# Designing an antibody against a crAss001_48 related protein

The target is the crAss001_48 related protein from Pseudomonas: MRSKLADAAAPHPIAGDISHYPPHQQRVLIEYVELGDKLNKLNGFLETDLFKSLSAAEQERMTVQRGAMGDYHGVLADRIAAFGGEA

The starting antibody Fv, numbered sequentially along each chain: VH: QVQLQQSGPGLVKPSGTLSLTCAVSGASILRFSQWSWVRQSPGRGLEWIGGIDFTLLTNYSPSLKSRVTMSVDQPKNQFSLHLTSVTAADTAVYYCARGLTYFDYWGQGTLVTVSS VL: DIQLTQSPSSLSVSVGDRVTITCRASQAISKRLAWYQQKPGKAPKLLLYAASTLHSGVPSRFSGSGSGTDFTLTISSLQPEDFATYYCQHYDFYSFFGGGTKVEIK

Backbone model:
């Protein structure tokens, strides 16, 4: 329940305490969460009638944007997976 | 060693709710990872349903998102799947799995049959 | 959405054969591709990730290559325990699986 409401309305707070991680790892974790939330919202928008009513050029630009955000999110995931040890 | 142990009923009535739980040992559910459900049927092969990550962000397959809810029970170190309005097409073996990206640990699998 | 097409859907082979399985993505996915082995009644087992990186404990006869849209899994000399179904996975914000390739005894 809580996670669905957070997904729809605002950037996800990080559920656990991350303050004991190095500052640069904290920044990666926060960016990962924020980007995931933006991806959820963008993916939802791309399915709407409003999106489909935009110019073909704007639809293409937003589709390219979604692709770039997905790639970046994947890279952040790979970095986070390495935090627990050498991956 | 991380281990994932599944539980839940193997029979669900049409239009009901499929509910499964995955108990995690050897790591905290909130350690940097994602906890996913994947199902498999003879006609469809493997299908990712969705996941919930260490920040409690949920990410659901677009084709299923209207019927899927996932949650974490942190004290019990468990995560759960709820799939509503089931039909015979939802009959499958359901797996829980760990990984932010690719899945390196899997549960044992649970056959869930949807029948009247 | 990304669609993954595996080929062949099945093949009959003998122990010692070199086996090549392909996975084609409907659009470029760089190297974000994993391979799994699944035996009947068991969960999938991770073999490779990042297209070519061997997961811990996986025999060196398994290898992977490719980037963009075309990927291959190769078993250099098939062993009796390698008869199984093999799946590719693209991992991004969403996950997608190929339809599988069944490797069976000739």
């Amino acid at each position: 329940m809580r996670s669905k409401l957070a997904d729809a309305a605002a950037p996800h707070p990080i559920a656990g305490d991350i303050s004991h991680y190095p500052p640069h790892q904290q920044r990666v974790l926060i960016e990962y969460v924020e980007l995931g939330d933006k991806l959820n919202k963008l993916n939802g928008f791309l399915e709407t009638d409003l999106f489909k009513s935009l110019s073909a050029a704007e639809q293409e630009r937003m589709t390219v944007q979604r692709g770039a955000m997905g790639d970046y999110h994947g890279v952040l995931a790979d970095r986070i997976a390495a935090f627990g040890g050498e991956a | 060693q991380v281990q994932l142990q599944q539980s839940g009923p193997g029979l669900v009535k049409p239009s009901g709710t499929l509910s499964l739980t995955c108990a995690v040992s050897g790591a905290s559910i909130l350690r940097f990872s994602q906890w996913s459900w994947v199902r498999q049927s003879p006609g469809r092969g493997l299908e990712w349903i969705g996941g919930i990550d260490f920040t409690l962000l949920t990410n659901y397959s677009p084709s299923l998102k209207s019927r899927v809810t996932m949650s974490v029970d942190q004290p019990k170190n468990q995560f759960s799947l709820h799939l509503t309005s089931v039909t015979a097409a939802d009959t499958a073996v359901y797996y829980c799995a760990r990984g932010l990206t690719y899945f390196d640990y899997w549960g044992q699998g649970t056959l869930v049959t949807v029948s009247s | 959405d990304i669609q993954l097409t595996q080929s062949p859907s099945s093949l009959s082979v003998s122990v010692g054969d070199r086996v090549t399985i392909t996975c084609r993505a409907s659009q470029a996915i760089s190297k974000r591709l994993a391979w799994y082995q699944q035996k009947p009644g068991k969960a999938p087992k991770l073999l490779l990730y990042a297209a070519s990186t061997l997961h811990s404990g996986v025999p060196s006869r398994f290898s992977g290559s490719g980037s963009g849209t075309d990927f291959t899994l190769t078993i250099s000399s098939l062993q009796p325990e390698d008869f199984a179904t093999y799946y590719c996975q693209h991992y991004d914000f969403y996950s997608f699986f190929g339809g599988g390739t069944k490797v069976e005894i000739k």

All structures and binding changes here are computed predictions, not measurements.

## Mutant 1

Heavy-chain Leu57 touches target His12, and light-chain Phe93 lies against target Gly36, Leu39, Asn40 and His73. What happens with phenylalanine in place of Leu57 and glycine in place of Phe93?

Prediction: Binding is reduced relative to the starting design, which remains the parent, the best design so far. The modelled pose is uncertain, and neither substitution can be blamed alone.

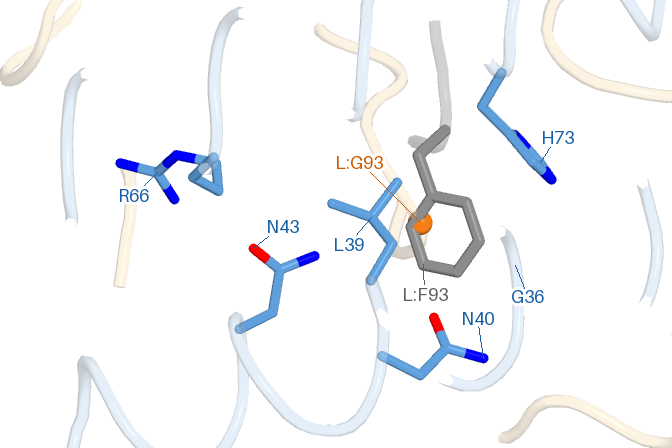
Glycine in place of light-chain Phe93 near target Leu39, Asn40 and His73, with the old residue gray, the new orange and the target blue. Only one of the repeated predictions is pictured each time, with dashes for its possible hydrogen bonds; a bond that most other predictions lack is treated as absent in the text.

## Mutant 2

Heavy-chain Tyr60 makes no consistent target contact. What does leucine in its place do?

Prediction: Binding is essentially unchanged, and the parent stays. Leucine also makes no lasting contact, so this side chain probably matters little.

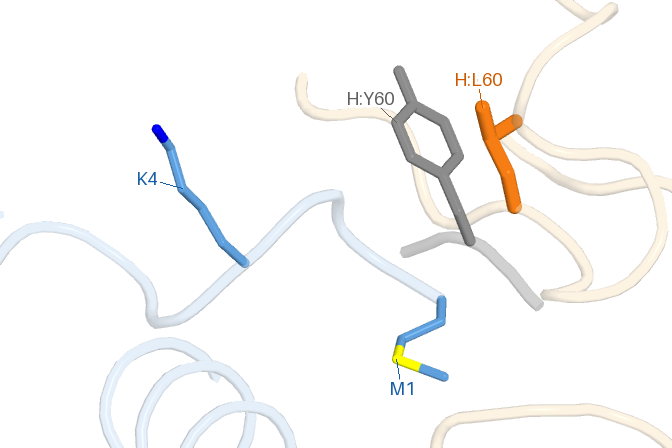
Leucine in place of heavy-chain Tyr60, with target Met1 and Lys4.

## Mutant 3

Heavy-chain Phe32 nestles among target Tyr21, Leu29, Ile80 and Phe83, while heavy-chain Leu57 meets target His12. What about glutamine in place of Phe32 and aspartate in place of Leu57?

Prediction: The pair is expected to hurt badly and is dropped. No reliable pose emerges. Polar glutamine plausibly suits that hydrophobic patch poorly, though the aspartate may also contribute.

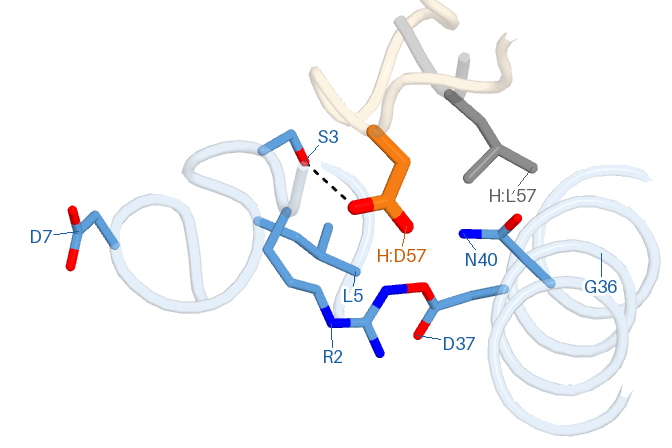
Aspartate in place of heavy-chain Leu57, with target Arg2, Asp7 and Asp37.

## Mutant 4

Heavy-chain Thr58 grazes target Asn40. Does tyrosine in place of Thr58 make a difference?

Prediction: Binding stays about level, so threonine remains. Tyrosine finds no steady partner, and contacts gained elsewhere, including a backbone hydrogen bond between heavy-chain Phe54 and target Ala15, bring no clear benefit.

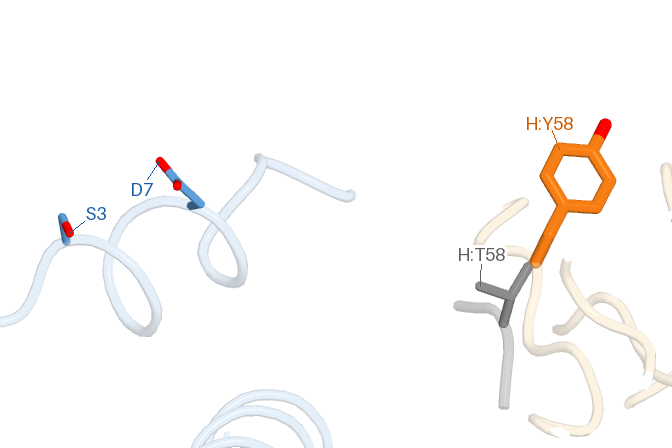
Tyrosine in place of heavy-chain Thr58, with target Ser3 and Asp7.

## Mutant 5

Heavy-chain Thr101, in CDR-H3, only brushes target Ala77 and Asp78. How does asparagine in its place fare?

Prediction: Binding is improved, and this mutant becomes the parent. Asn101 hydrogen-bonds to target Asp78 and the backbone of Gly74. Its amide probably reaches polar groups on this helix that the shorter threonine cannot.

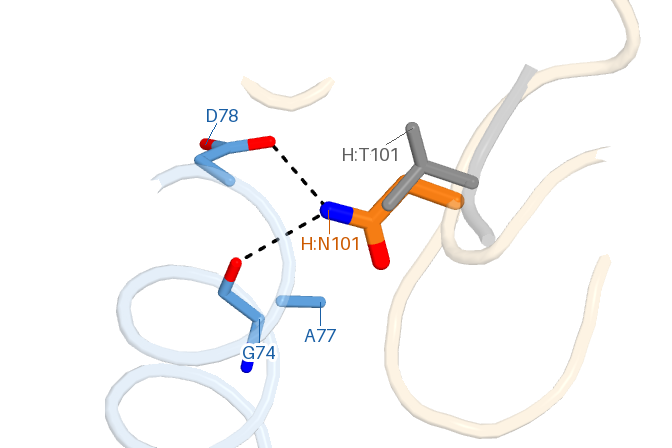
Asparagine in place of heavy-chain Thr101, with target Gly74, Ala77 and Asp78.

## Mutant 6

Heavy-chain Phe32 occupies the hydrophobic patch around target Leu29, and heavy-chain Asn101 bonds to target Gly74 and Asp78. What follows from leucine in place of Phe32 and aspartate in place of Asn101?

Prediction: Together they are predicted to destabilize the complex severely, and neither is kept. The pose is unresolved. Aspartate cannot donate the amide's hydrogen bonds and may repel target Asp78, but losing the aromatic ring could matter too.

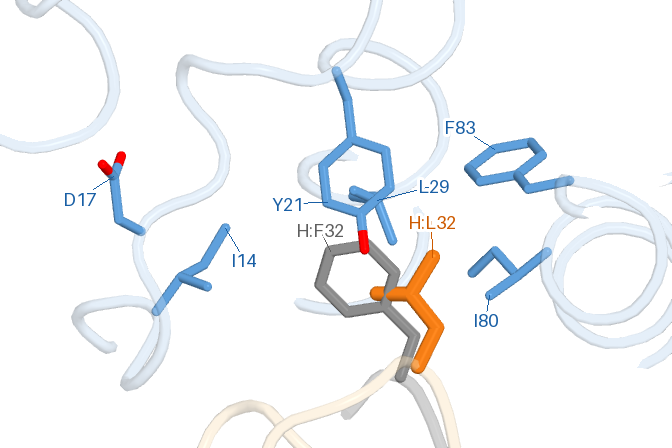
Leucine in place of heavy-chain Phe32, with target Tyr21, Leu29, Ile80 and Phe83.

## Mutant 7

Light-chain Tyr94, in CDR-L3, rests against target Asn43 and hydrogen-bonds to it. What does leucine in place of Tyr94 change?

Prediction: Binding is about the same, and tyrosine stays. Leucine loses the bond and just skims target Arg66. Either that bond is worth little, or new heavy-chain contacts with target Ile80 and Ala81 compensate.

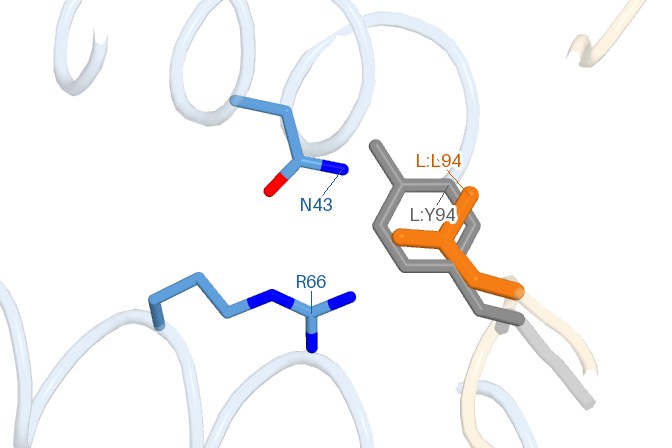
Leucine in place of light-chain Tyr94, with target Asn43 and Arg66.

## Mutant 8

In CDR-H2, heavy-chain Phe54 contacts target Ile14, Leu29, Tyr32 and Val33, and its neighbour Thr55 also meets Val33. What about valine in place of Phe54 and tryptophan in place of Thr55?

Prediction: Binding is reduced, so the parent stands. Trp55 lies along target Ile14, Ala15 and Gly16, but Val54 holds no steady contact. The antibody shifts, and heavy-chain Asn101 loses its bond to target Gly74. Bulk next door apparently does not replace the ring at 54.

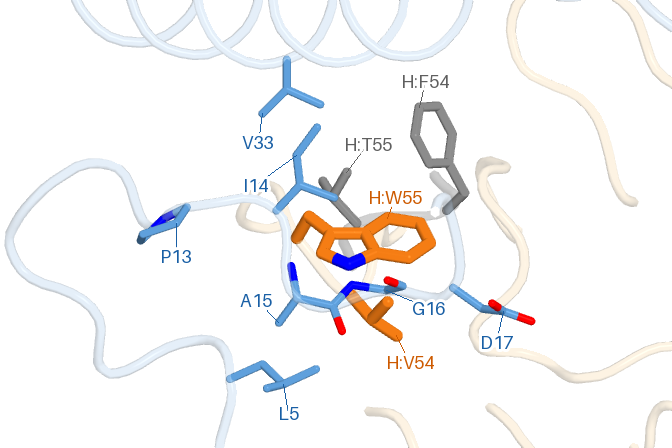
Valine and tryptophan in place of heavy-chain Phe54 and Thr55, with target Ile14, Ala15, Gly16 and Val33.

## Mutant 9

Heavy-chain Leu100, in CDR-H3, sits against target Tyr32, Ala77 and Ile80. How does phenylalanine in its place fare?

Prediction: Little change in binding is expected, and leucine is retained. The ring keeps those partners and adds target Ala81, while other contacts rearrange. Leucine seems to cover this surface adequately already.

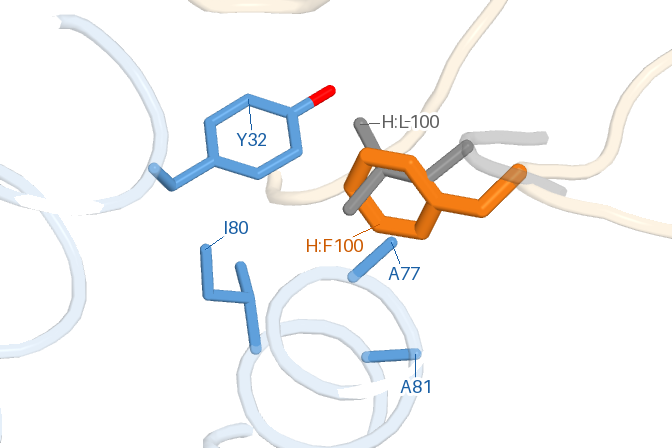
Phenylalanine in place of heavy-chain Leu100, with target Tyr32, Ala77, Ile80 and Ala81.

## Mutant 10

Heavy-chain Phe54 touches target Ile14, Leu29, Tyr32 and Val33, while light-chain Arg32 forms salt bridges with target Asp71 and Asp78. What happens with methionine in place of each?

Prediction: Modelled binding falls sharply, and both substitutions are discarded. There is no trustworthy pose to inspect. Methionine supplies neither a flat ring nor a positive charge, and either loss could be responsible.

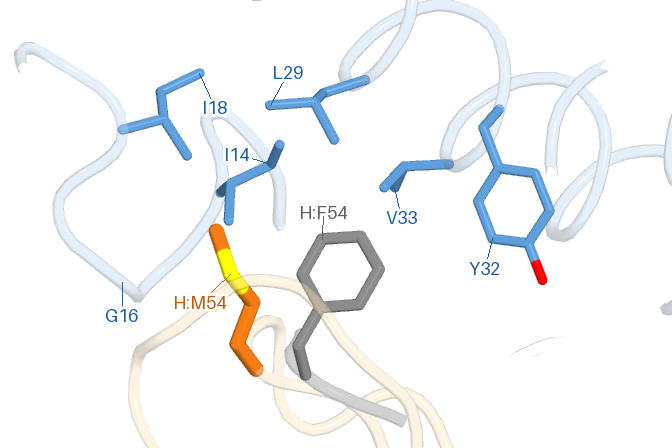
Methionine in place of heavy-chain Phe54, with target Ile14, Leu29, Tyr32 and Val33.

## Mutant 11

Heavy-chain Leu57 now touches target Gly36, and light-chain Phe93 meets target Leu39, Asn40 and His73. What about methionine in place of Leu57 and glutamate in place of Phe93?

Prediction: The pair is expected to help, and this mutant becomes the parent. Met57 contacts target His12, and Glu93 hydrogen-bonds to target Asn43. The antibody repositions, adding hydrogen bonds from heavy-chain Tyr102 to target Asp78 and from light-chain Ser30 to target Asp71. These may outweigh losses that include a salt bridge to target Glu47, but neither substitution earns the credit alone.

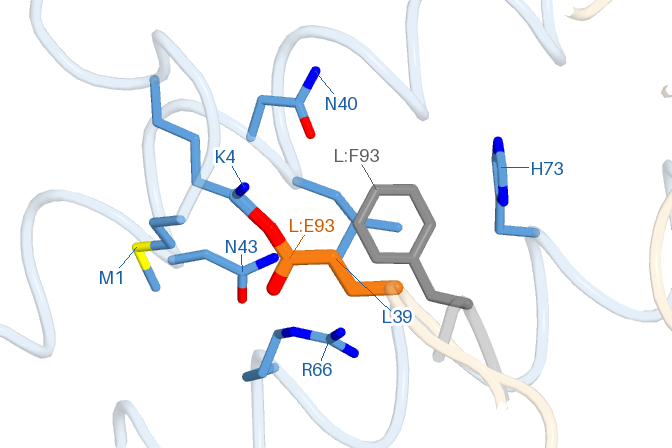
Glutamate in place of light-chain Phe93, with target Leu39, Asn40, Asn43 and His73.

## Mutant 12

Heavy-chain Leu56, in CDR-H2, leans on target Ala15. What does glycine in place of Leu56 do?

Prediction: Binding is greatly reduced, so leucine stays. Glycine scarcely reaches target His12, and the pose moves. Removing the side chain probably costs hydrophobic contact and loosens the loop.

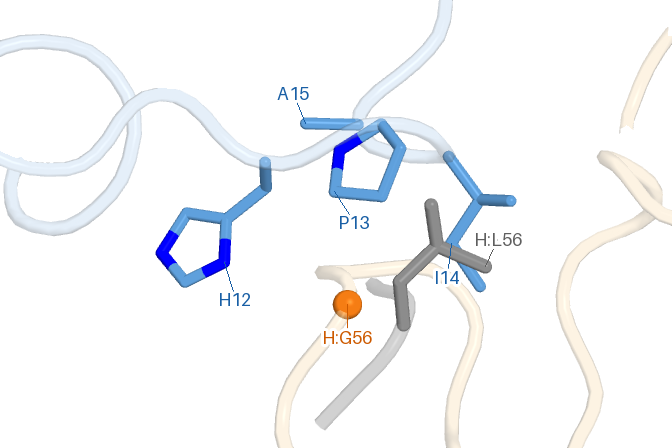
Glycine in place of heavy-chain Leu56, with target His12 through Ala15.

## Mutant 13

Heavy-chain Leu100 still contacts target Tyr32, Ala77 and Ile80. What happens with tyrosine in its place?

Prediction: This substitution is expected to hurt greatly and is rejected. No dependable pose is found. Since phenylalanine is tolerated, the hydroxyl may be crowded or buried without a partner, although that comparison involves an earlier parent.

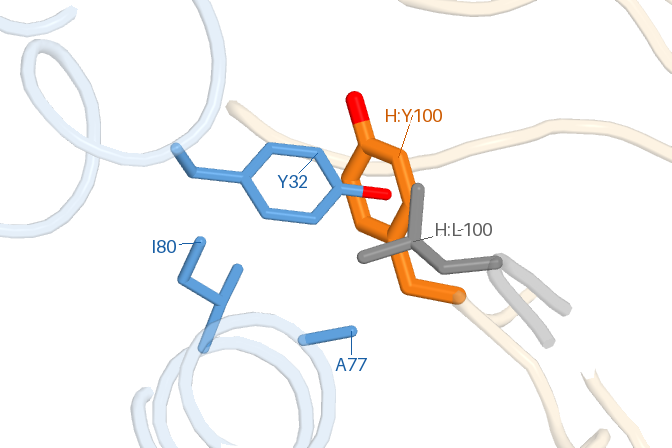
Tyrosine in place of heavy-chain Leu100, with target Tyr32, Ala77 and Ile80.

## Mutant 14

Light-chain Asp92, in CDR-L3, forms a salt bridge with target Arg66. How does asparagine in place of Asp92 fare?

Prediction: The complex is strongly destabilized, and aspartate is kept. The pose is uncertain, but asparagine preserves the size while removing the charge, which points to the lost salt bridge.

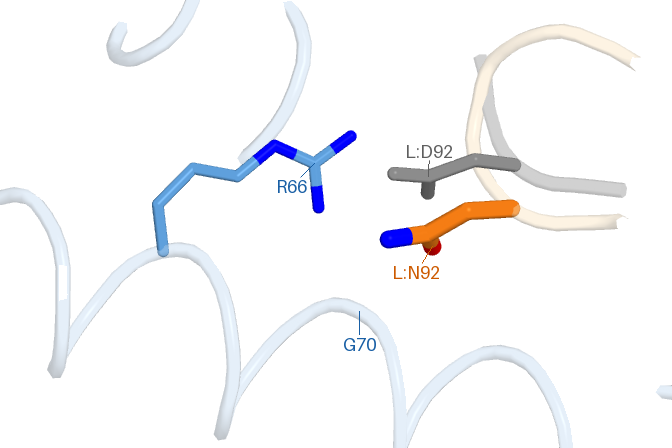
Asparagine in place of light-chain Asp92, with target Arg66 and Gly70.

## Mutant 15

Heavy-chain Arg31, in CDR-H1, makes only glancing contact with target Tyr21 and Glu86. What does serine in its place do?

Prediction: Binding is improved, and serine is adopted. It has no consistent contact itself. Elsewhere, heavy-chain Asp53 gains a salt bridge to target Arg2, heavy-chain Met57 meets target Ser3, and light-chain Tyr49 meets target Asp78. Shedding a bulky charged group may let the interface settle, though local contacts do not explain the gain.

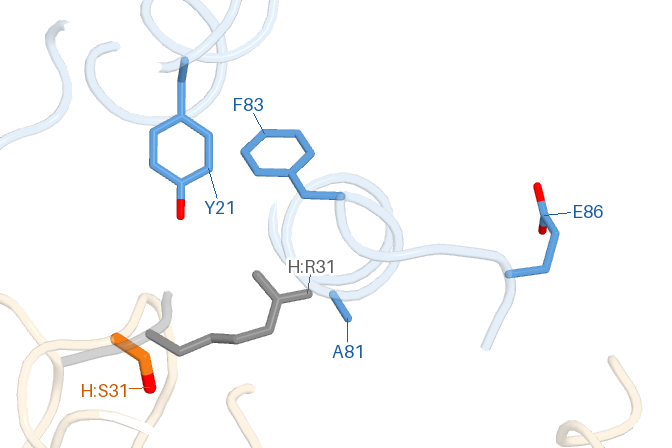
Serine in place of heavy-chain Arg31, with target Tyr21, Phe83 and Glu86.

## What does this target want from a binder?

The best design is mutant 15, carrying heavy-chain Ser31, Met57 and Asn101 and light-chain Glu93. Its interface is modelled with confidence, and its predicted binding is greatly improved over the start.

Its sequence: VH: QVQLQQSGPGLVKPSGTLSLTCAVSGASILSFSQWSWVRQSPGRGLEWIGGIDFTLMTNYSPSLKSRVTMSVDQPKNQFSLHLTSVTAADTAVYYCARGLNYFDYWGQGTLVTVSS VL: DIQLTQSPSSLSVSVGDRVTITCRASQAISKRLAWYQQKPGKAPKLLLYAASTLHSGVPSRFSGSGSGTDFTLTISSLQPEDFATYYCQHYDEYSFFGGGTKVEIK

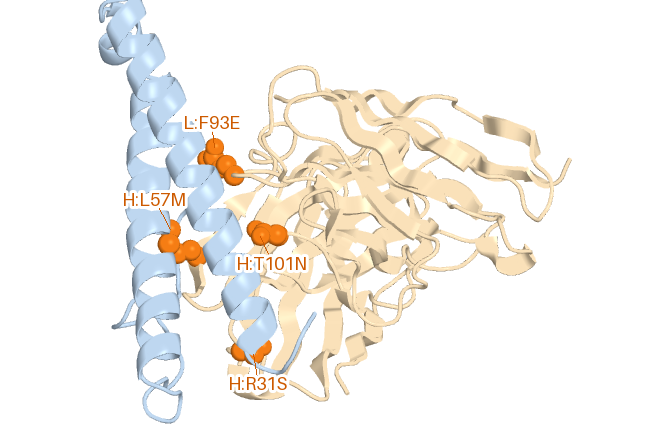
The final complex, with the target pale blue, the antibody pale orange and the substituted side chains as orange spheres.

The predictions favor hydrophobic heavy-chain residues over target Ile14, Ala15, Tyr21, Leu29, Tyr32 and Ile80: leucine at 56, leucine or phenylalanine at 100, and probably aromatic rings at 32 and 54, though those two are changed only in double mutants.

Beside that surface, they favor matched polar groups: an amide at heavy-chain 101 for target Gly74 and Asp78, a negative charge at light-chain 92 for target Arg66, and probably a positive charge at light-chain 32 for target Asp71. The Arg66 bridge, however, is not among the final model's contacts. Small serine is preferred to arginine at heavy-chain 31, and heavy-chain Met57 and light-chain Glu93 are favored as a pair.

Heavy-chain 58 and 60 and light-chain 94 tolerate the substitutions tried. The predictions argue against glycine at heavy-chain 56, tyrosine at heavy-chain 100, neutralizing light-chain Asp92 and, more tentatively, placing an acid opposite target Asp78.